Designing a nanobody against an SCP-2 sterol transfer family protein

A serine at the start of a helix, with an aspartate on one side and a nonpolar patch on the other, marks the binding site on this target, an SCP-2 sterol transfer family protein from Actinocorallia.

Target sequence, possibly one domain of the protein: MAKHAFLSAAWLDAVDALRPEWPEPPAELAGLLINLIVKGGPDGDVQVHTNSGVVARGLDASATTTVTVPFEVAERLYVKNDPSLVMTAIMSGDLTIEGDSAQVMALIGVQGEPTAEQLAFQRKIQDLTA

Starting nanobody: EVKLVESGGGLVQPGGSLRLSCAASGFSSIILLMGWYRQTPGKQRDLVADIFINGITNYGDSVKGRFTISRDNTKNTVYLQMNSLKPEDTAVYYCAAILLENPNNMYWGQGTQVTVSS

This is the structural model for those sequences.
């Protein structure tokens, strides 16, 4: 299976190709739209958004919250989903929020056991990521 | 359990000012984020302002430049100074808090009425 660097154009295309297989999201994330400006990655800055916790290319005009975050922080958050990492980045000024901070807290604070469908989707994302 | 108690609401004329206060008690961990939301009947709660424990703030677009949020960490109290009030600011104002250890769980106060009317 071909693997792509996190947030590369090819990675985003591969994730988008999985759209028909999106699992039912956790209730806390259903319909949640957050824009992300990811700074300083290997291919430069990237504009993406999350929809119900899944990353997609580009900014979404319907989102009212935008996070600006360094690439290395975004990569660790995507893999680890560690609330203390977000807190450290906010407190240092490396991660900034325009809009409703509670939406960002909901995104990073997802709780509960993942469903079998959610685990299967996570594995597909991992399989396509370098 | 975290308990949030709002005060300072009331009736004021257009162009007037009010200061809301919200005291948090009963918490067992760090209160990461405190804030104010407002709601009119039949609508969902909208962000007015929030403030992180380190003082970083965010505001809703309709209140920027008129409202100021501040926080006293020694008292676990958040304040909202509301200046240049307009009739469209009429709403129930709710205090909210998020704990560091459970960031997707919002605690809410009971709300305080603010009415801006001639």
């Amino acid at each position: 299976m071909a693997k792509h660097a996190f947030l590369s154009a090819a990675w985003l295309d591969a994730v988008d190709a999985l759209r028909p297989e999106w699992p039912e999201p956790p209730a806390e994330l259903a319909g949640l739209l957050i824009n992300l400006i990811v700074k300083g990655g290997p291919d430069g800055d990237v504009q993406v958004h999350t929809n119900s916790g899944v990353v997609a290319r580009g900014l979404d005009a319907s989102a009212t919250t935008t996070v600006t975050v360094p690439f290395e922080v975004a990569e660790r958050l995507y893999v680890k989903n560690d609330p203390s990492l977000v807190m450290t980045a906010i407190m240092s000024g490396d991660l900034t929020i325009e809009g409703d901070s509670a939406q960002v807290m909901a995104l990073i604070g997802v709780q509960g056991e993942p469903t079998a469908e959610q685990l299967a989707f996570q594995r597909k994302i991992q399989d396509l990521t370098a | 359990e975290v308990k949030l108690v709002e005060s300072g609401g009331g009736l004021v004329q257009p162009g007037g000012s009010l200061r809301l206060s919200c005291a948090a008690s009963g918490f067992s961990s760090i209160i990461l984020l405190m804030g104010w939301y407002r709601q009119t009947p039949g609508k969902q709660r909208d962000l007015v302002a929030d403030i992180f424990i380190n003082g970083i703030t965010n505001y809703g677009d309709s209140v920027k430049g008129r409202f100021t949020i501040s926080r006293d960490n020694t008292k676990n109290t958040v304040y909202l100074q509301m200046n240049s009030l307009k009739p469209e600011d009429t709403a129930v104002y709710y205090c909210a808090a998020i704990l560091l250890e459970n960031p997707n769980n919002m605690y809410w106060g009971q709300g305080t009425q603010v009415t801006v009317s001639s």

Residues are numbered sequentially along each chain, not by an antibody scheme. At the start, the binder's CDR2 loop meets that serine, S101, and the target's I90, M91 and I97. CDR1 touches target M87, the framework meets target D100, and CDR3 lies along the helix bearing target A102, M105, A106 and G109.

All structures and changes in binding here come from computation, not from experiment. Each design makes substitutions in the best binder so far, called the reference, and is compared with it.

1. Should F52W be avoided? Yes, predicted binding drops. In CDR2, F52 rests against the target's I90, I97, S101 and M105, a mostly nonpolar group well suited to a phenyl ring. The tryptophan design cannot be placed reliably, so its contacts are unknown, but the larger ring may not fit. F52 stays.

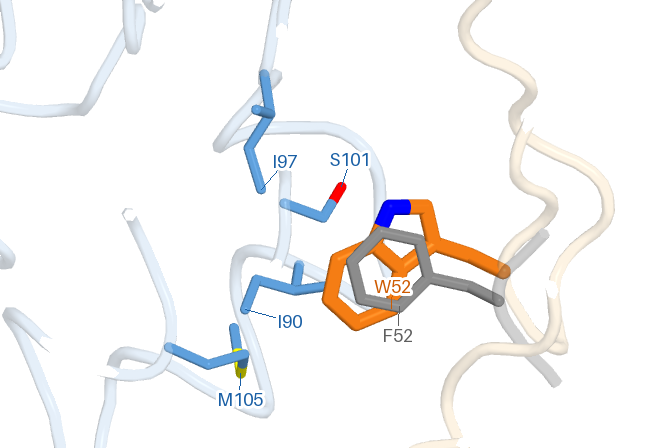
F52W beside target I90, I97, S101 and M105, with the old side chain gray, the new one orange and target residues blue. In every panel, a dashed line is a polar contact in that particular model; some don't hold up in repeat predictions, and the text doesn't count them.

2. Does L32Y+I98L improve or worsen binding? It is predicted to worsen it. The binder's L32, in CDR1, touches target M87, while its I98, in CDR3, covers target A102 and M105. The new side chains have no dependable position. Either a bulkier, more polar residue at 32 or altered branching at 98 could be responsible, and neither is kept.

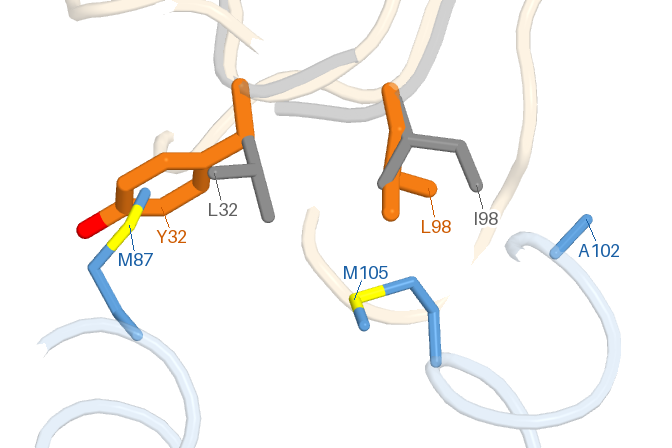
L32Y+I98L laid onto the reference's pose, near target M87, A102 and M105.

3. Does N54F reduce how well the binder holds the target? Yes, the modelled hold is reduced. N54 in CDR2 lies against target M91. Phenylalanine often pairs well with methionine, but this design yields no trustworthy arrangement, perhaps because the ring is too large here. The reference is unchanged.

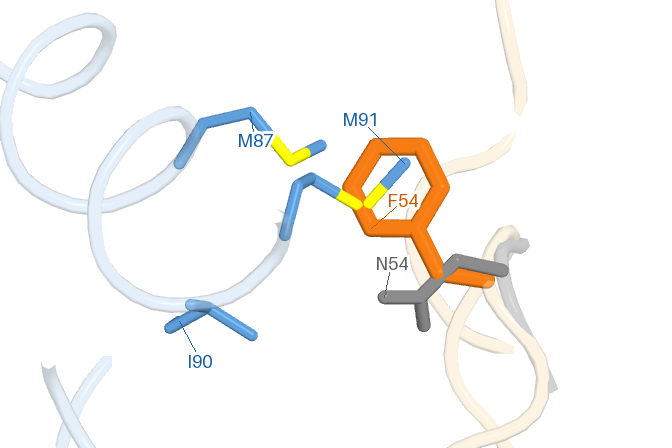
N54F laid onto the reference's pose, near target M87, I90 and M91.

4. Should N104V be avoided? No, it boosts predicted binding. In CDR3, asparagine touches the target's A106 and G109, whereas valine touches only G109. The contacts alone do not explain the gain, though a less polar side chain may be easier to bury against this helix. N104V enters the reference.

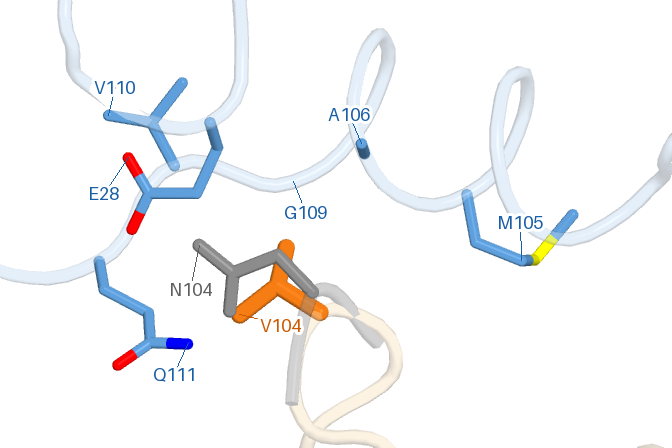
N104V among target E28, M105, A106, G109, V110 and Q111.

5. Does N58F strengthen or weaken binding? It weakens it greatly in the prediction. N58 in CDR2 forms a hydrogen bond with target S101, which a phenyl ring cannot replace. That loss is a plausible cause, although the new complex is too uncertain to inspect. N58 is retained.

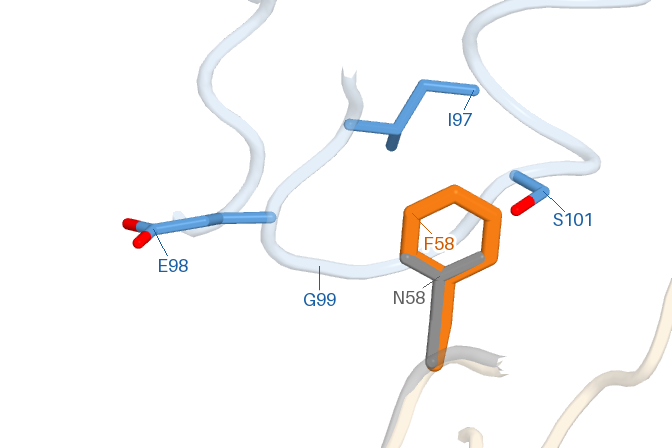
N58F laid onto the reference's pose, near target I97, E98, G99 and S101.

6. Does L32I+P103M loosen the binder's hold? No, the predicted hold becomes much firmer. Isoleucine at 32 meets target M87, as leucine does. In CDR3, the reference's P103 touches only target M105, while methionine also reaches M87, I108 and G109. Elsewhere, binder F52 gains target M91 and binder V104 gains target E28. The long, flexible methionine probably covers nonpolar surface that proline cannot reach, but this design alone cannot divide the credit. Both substitutions are carried forward.

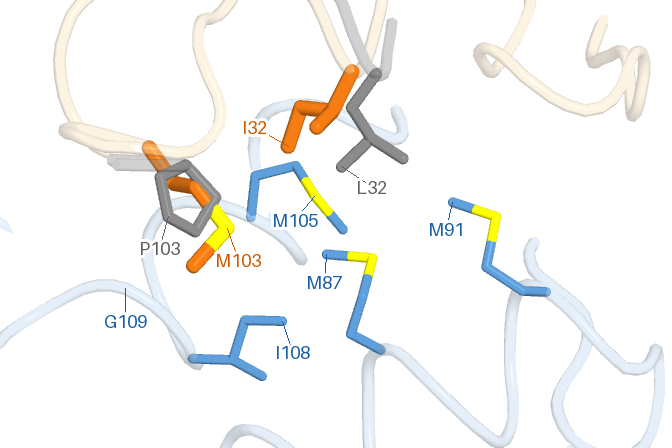
L32I+P103M with target M87, M91, M105, I108 and G109.

7. Should F52Y be avoided? Yes, computed binding falls steeply. The binder's F52 now sits among target I90, M91, I97, S101 and M105. Tyrosine adds just a hydroxyl, yet no reliable binding geometry emerges. The hydroxyl may lack room or a hydrogen-bond partner in these largely oily surroundings. The reference keeps phenylalanine.

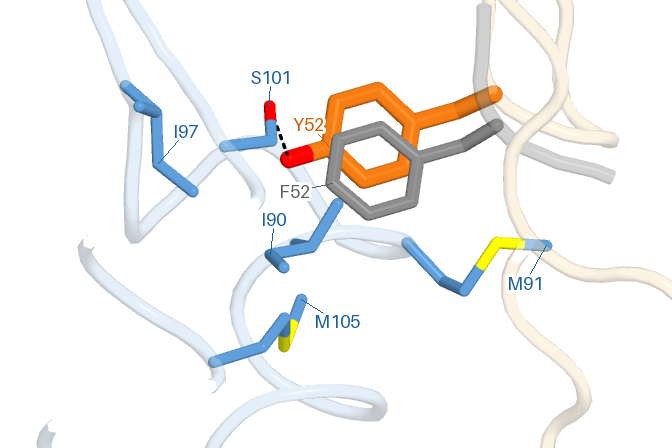
F52Y with target I90, M91, I97, S101 and M105.

8. Is binding better or worse with F52H? It is expected to be far worse. Histidine offers the same target patch a smaller, more polar ring, and where it would settle is unclear. Taken with tryptophan and tyrosine, it suggests that the site needs both the size and the nonpolar character of phenylalanine. F52 remains.

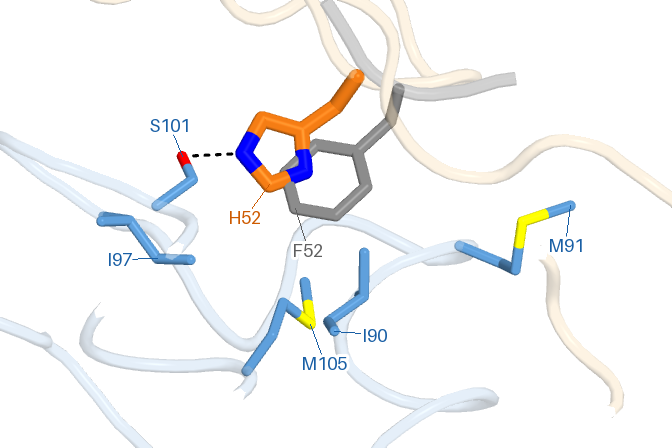
F52H with target I90, M91, I97, S101 and M105.

9. Does V104R reduce the binder's grip? No, the modelled grip becomes firmer. Valine in the current reference touches the target's E28, A106, G109 and V110. Arginine preserves these contacts and adds a salt bridge to target E113. Its hydrocarbon stem seems to do the work of valine while its charged tip reaches the acid. This design becomes the reference.

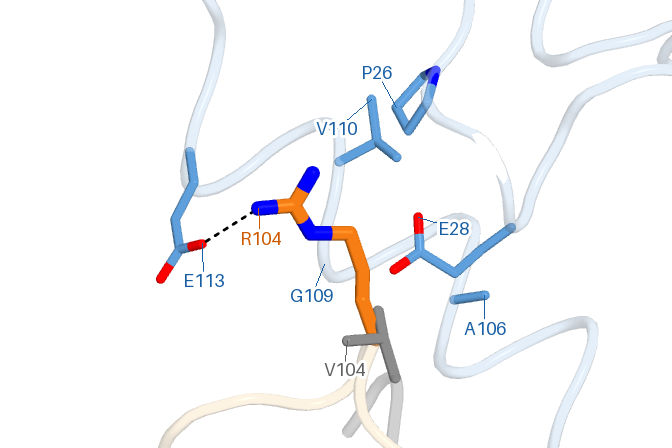
V104R among target P26, E28, A106, G109, V110 and E113.

10. Should I32L be avoided? Not necessarily; it is predicted to be about neutral. Isoleucine now touches target M87 and M91, and leucine keeps only M87. The binder's N58 also moves its hydrogen bond from target S101 to the backbone of G99. Since restoring leucine matters so little, P103M probably supplies most of the gain in design 6. The reference keeps I32.

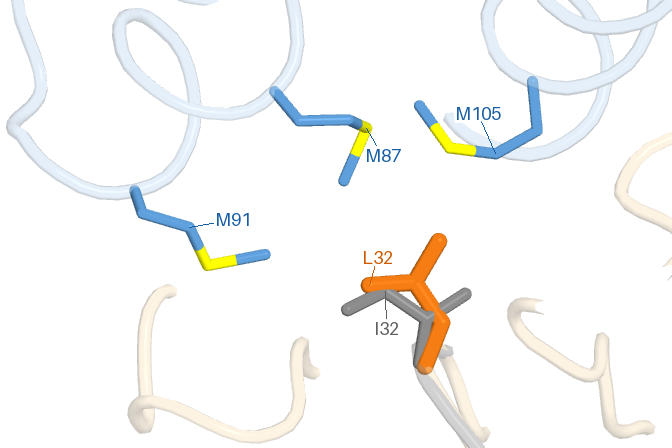
I32L beside target M87, M91 and M105.

11. Does N54G improve or worsen binding? It worsens predicted binding sharply. In this reference, N54 both leans on target M91 and hydrogen-bonds to its backbone, whereas glycine hardly reaches it. The binder's R104 also loses target V110 and the E113 salt bridge. New contacts from binder F52, M103 and R104, to target M87, P83 and the A106 backbone respectively, apparently do not compensate. Glycine may remove an anchor and let the interface shift, and it is not adopted.

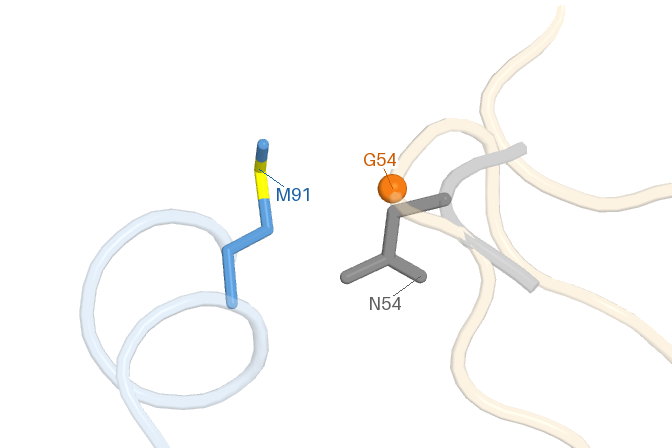
N54G beside target M91.

12. Does N102V weaken the hold on the target? No, the computed hold is essentially unaffected. Asparagine and valine alike only graze target E113 from this CDR3 position, so the side chain probably contributes little. Binder N58 again trades target S101 for the G99 backbone, at no evident cost. The reference stays as it is.

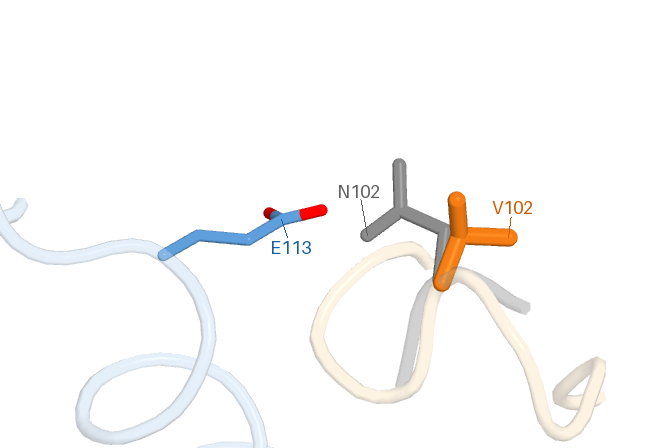
N102V beside target E113.

13. Should D50L be avoided? Yes, predicted binding drops a long way. D50 in CDR2 lies near the target's D100, so removing its negative charge might seem helpful. However, it also hydrogen-bonds to both the side chain and the backbone of target S101. Leucine can form neither bond, and its design has no dependable fit. The bonds probably outweigh any repulsion, and D50 stays.

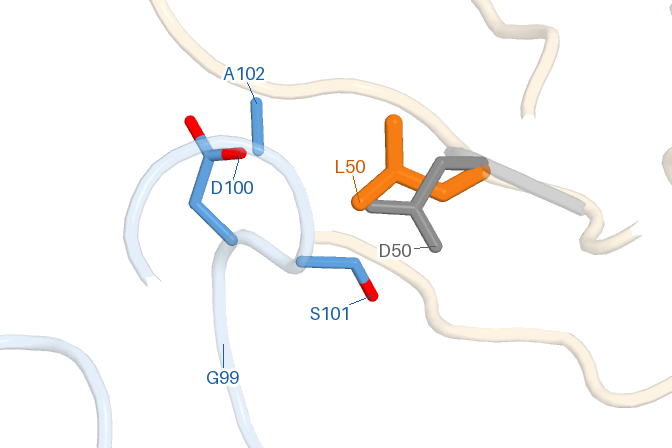
D50L laid onto the reference's pose, near target G99, D100, S101 and A102.

14. Does N54A help or hurt binding? It hurts in the prediction. Alanine still touches target M91 but gives up the hydrogen bond to its backbone. The loss is milder than with glycine, which suggests that both packing and hydrogen bonding count. Phenylalanine's earlier result argues that nonpolar bulk is no substitute. N54 is kept.

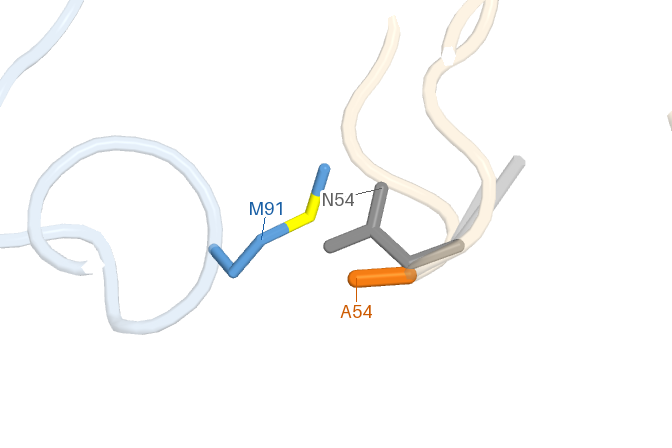
N54A beside target M91.

15. Does M103A reduce how well the binder holds on? Yes, the expected hold is reduced. Methionine in this reference lies against the target's M105 and I108, while alanine reaches only M105. The neighboring binder R104 also loses its salt bridge to target E113. The long side chain may therefore both cover the helix and help position CDR3. M103 remains.

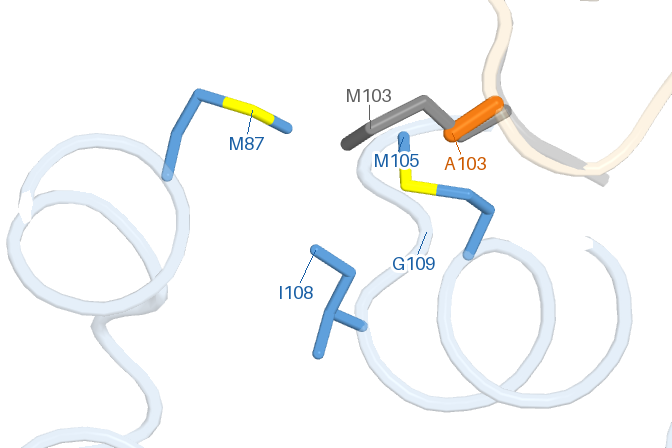
M103A with target M87, M105, I108 and G109.

16. Should N58V be avoided? Yes, modelled binding is much weaker. Valine is close to asparagine in size, but its side chain cannot hydrogen-bond to target S101. Its own contacts cannot be established. Since small and large nonpolar residues both fare badly here, bulk alone is an unlikely explanation. The reference stands.

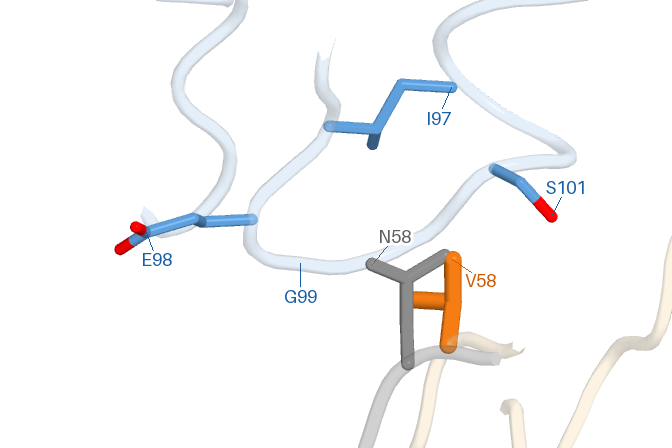
N58V near target I97, E98, G99 and S101.

17. Does N58Y improve or worsen binding? It is predicted to worsen it greatly. Tyrosine rests on target I97 instead of bonding to S101, and the binder's D50 loses its bond to the S101 backbone. The hydroxyl presumably sits too far out to replace the short amide, and the ring may disturb the neighboring polar contacts. N58 stays.

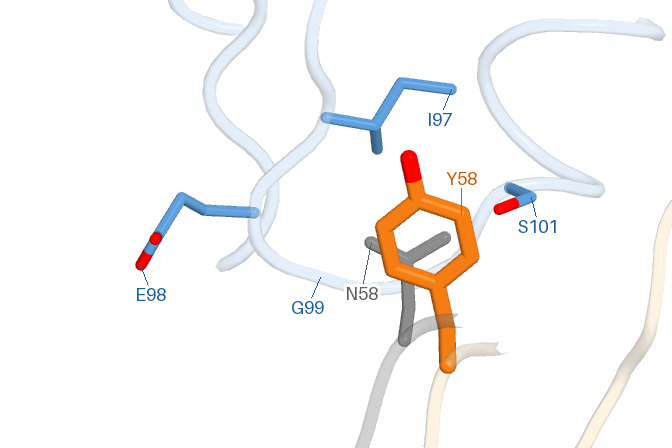
N58Y near target I97, E98, G99 and S101.

The best design overall is design 9, which differs from the start by L32I+P103M+N104R. It is predicted to bind far better than the starting nanobody, and its interface is modelled with confidence.

Its sequence: EVKLVESGGGLVQPGGSLRLSCAASGFSSIIILMGWYRQTPGKQRDLVADIFINGITNYGDSVKGRFTISRDNTKNTVYLQMNSLKPEDTAVYYCAAILLENMRNMYWGQGTQVTVSS

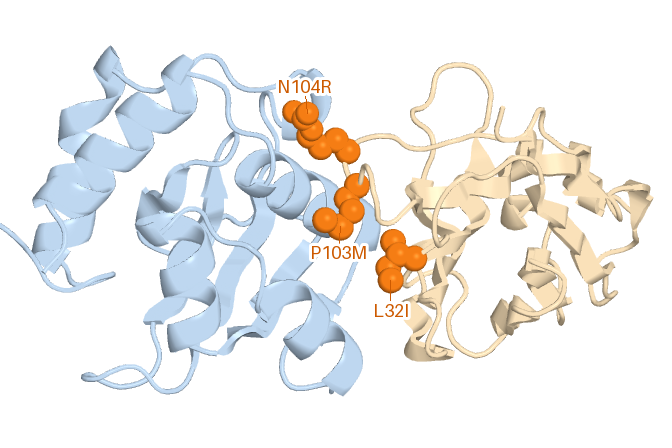
The whole final complex, with the target pale blue, the binder pale orange and the side chains that differ from the start shown as orange spheres.

What does this target want from a binder? Around target S101, the predictions favor short polar side chains, D50 and N58, even with target D100 nearby. They favor phenylalanine at binder position 52 for the patch formed by target I90, M91, I97 and M105, and asparagine at 54 for the backbone of target M91. The framework adds Y37 and L47 against target D100 and a salt bridge from K64 to target E98, though no design tests these.

In CDR3, the predictions favor a long nonpolar side chain at 103, such as methionine, against target M105 and I108, and arginine at 104 to lie along the helix and reach target E113. Binder position 32 accepts leucine or isoleucine, and 102 accepts asparagine or valine. The predictions argue against larger or more polar rings at 52, leucine at 50, valine or aromatic residues at 58, glycine, alanine or phenylalanine at 54, and trimming 103 to alanine.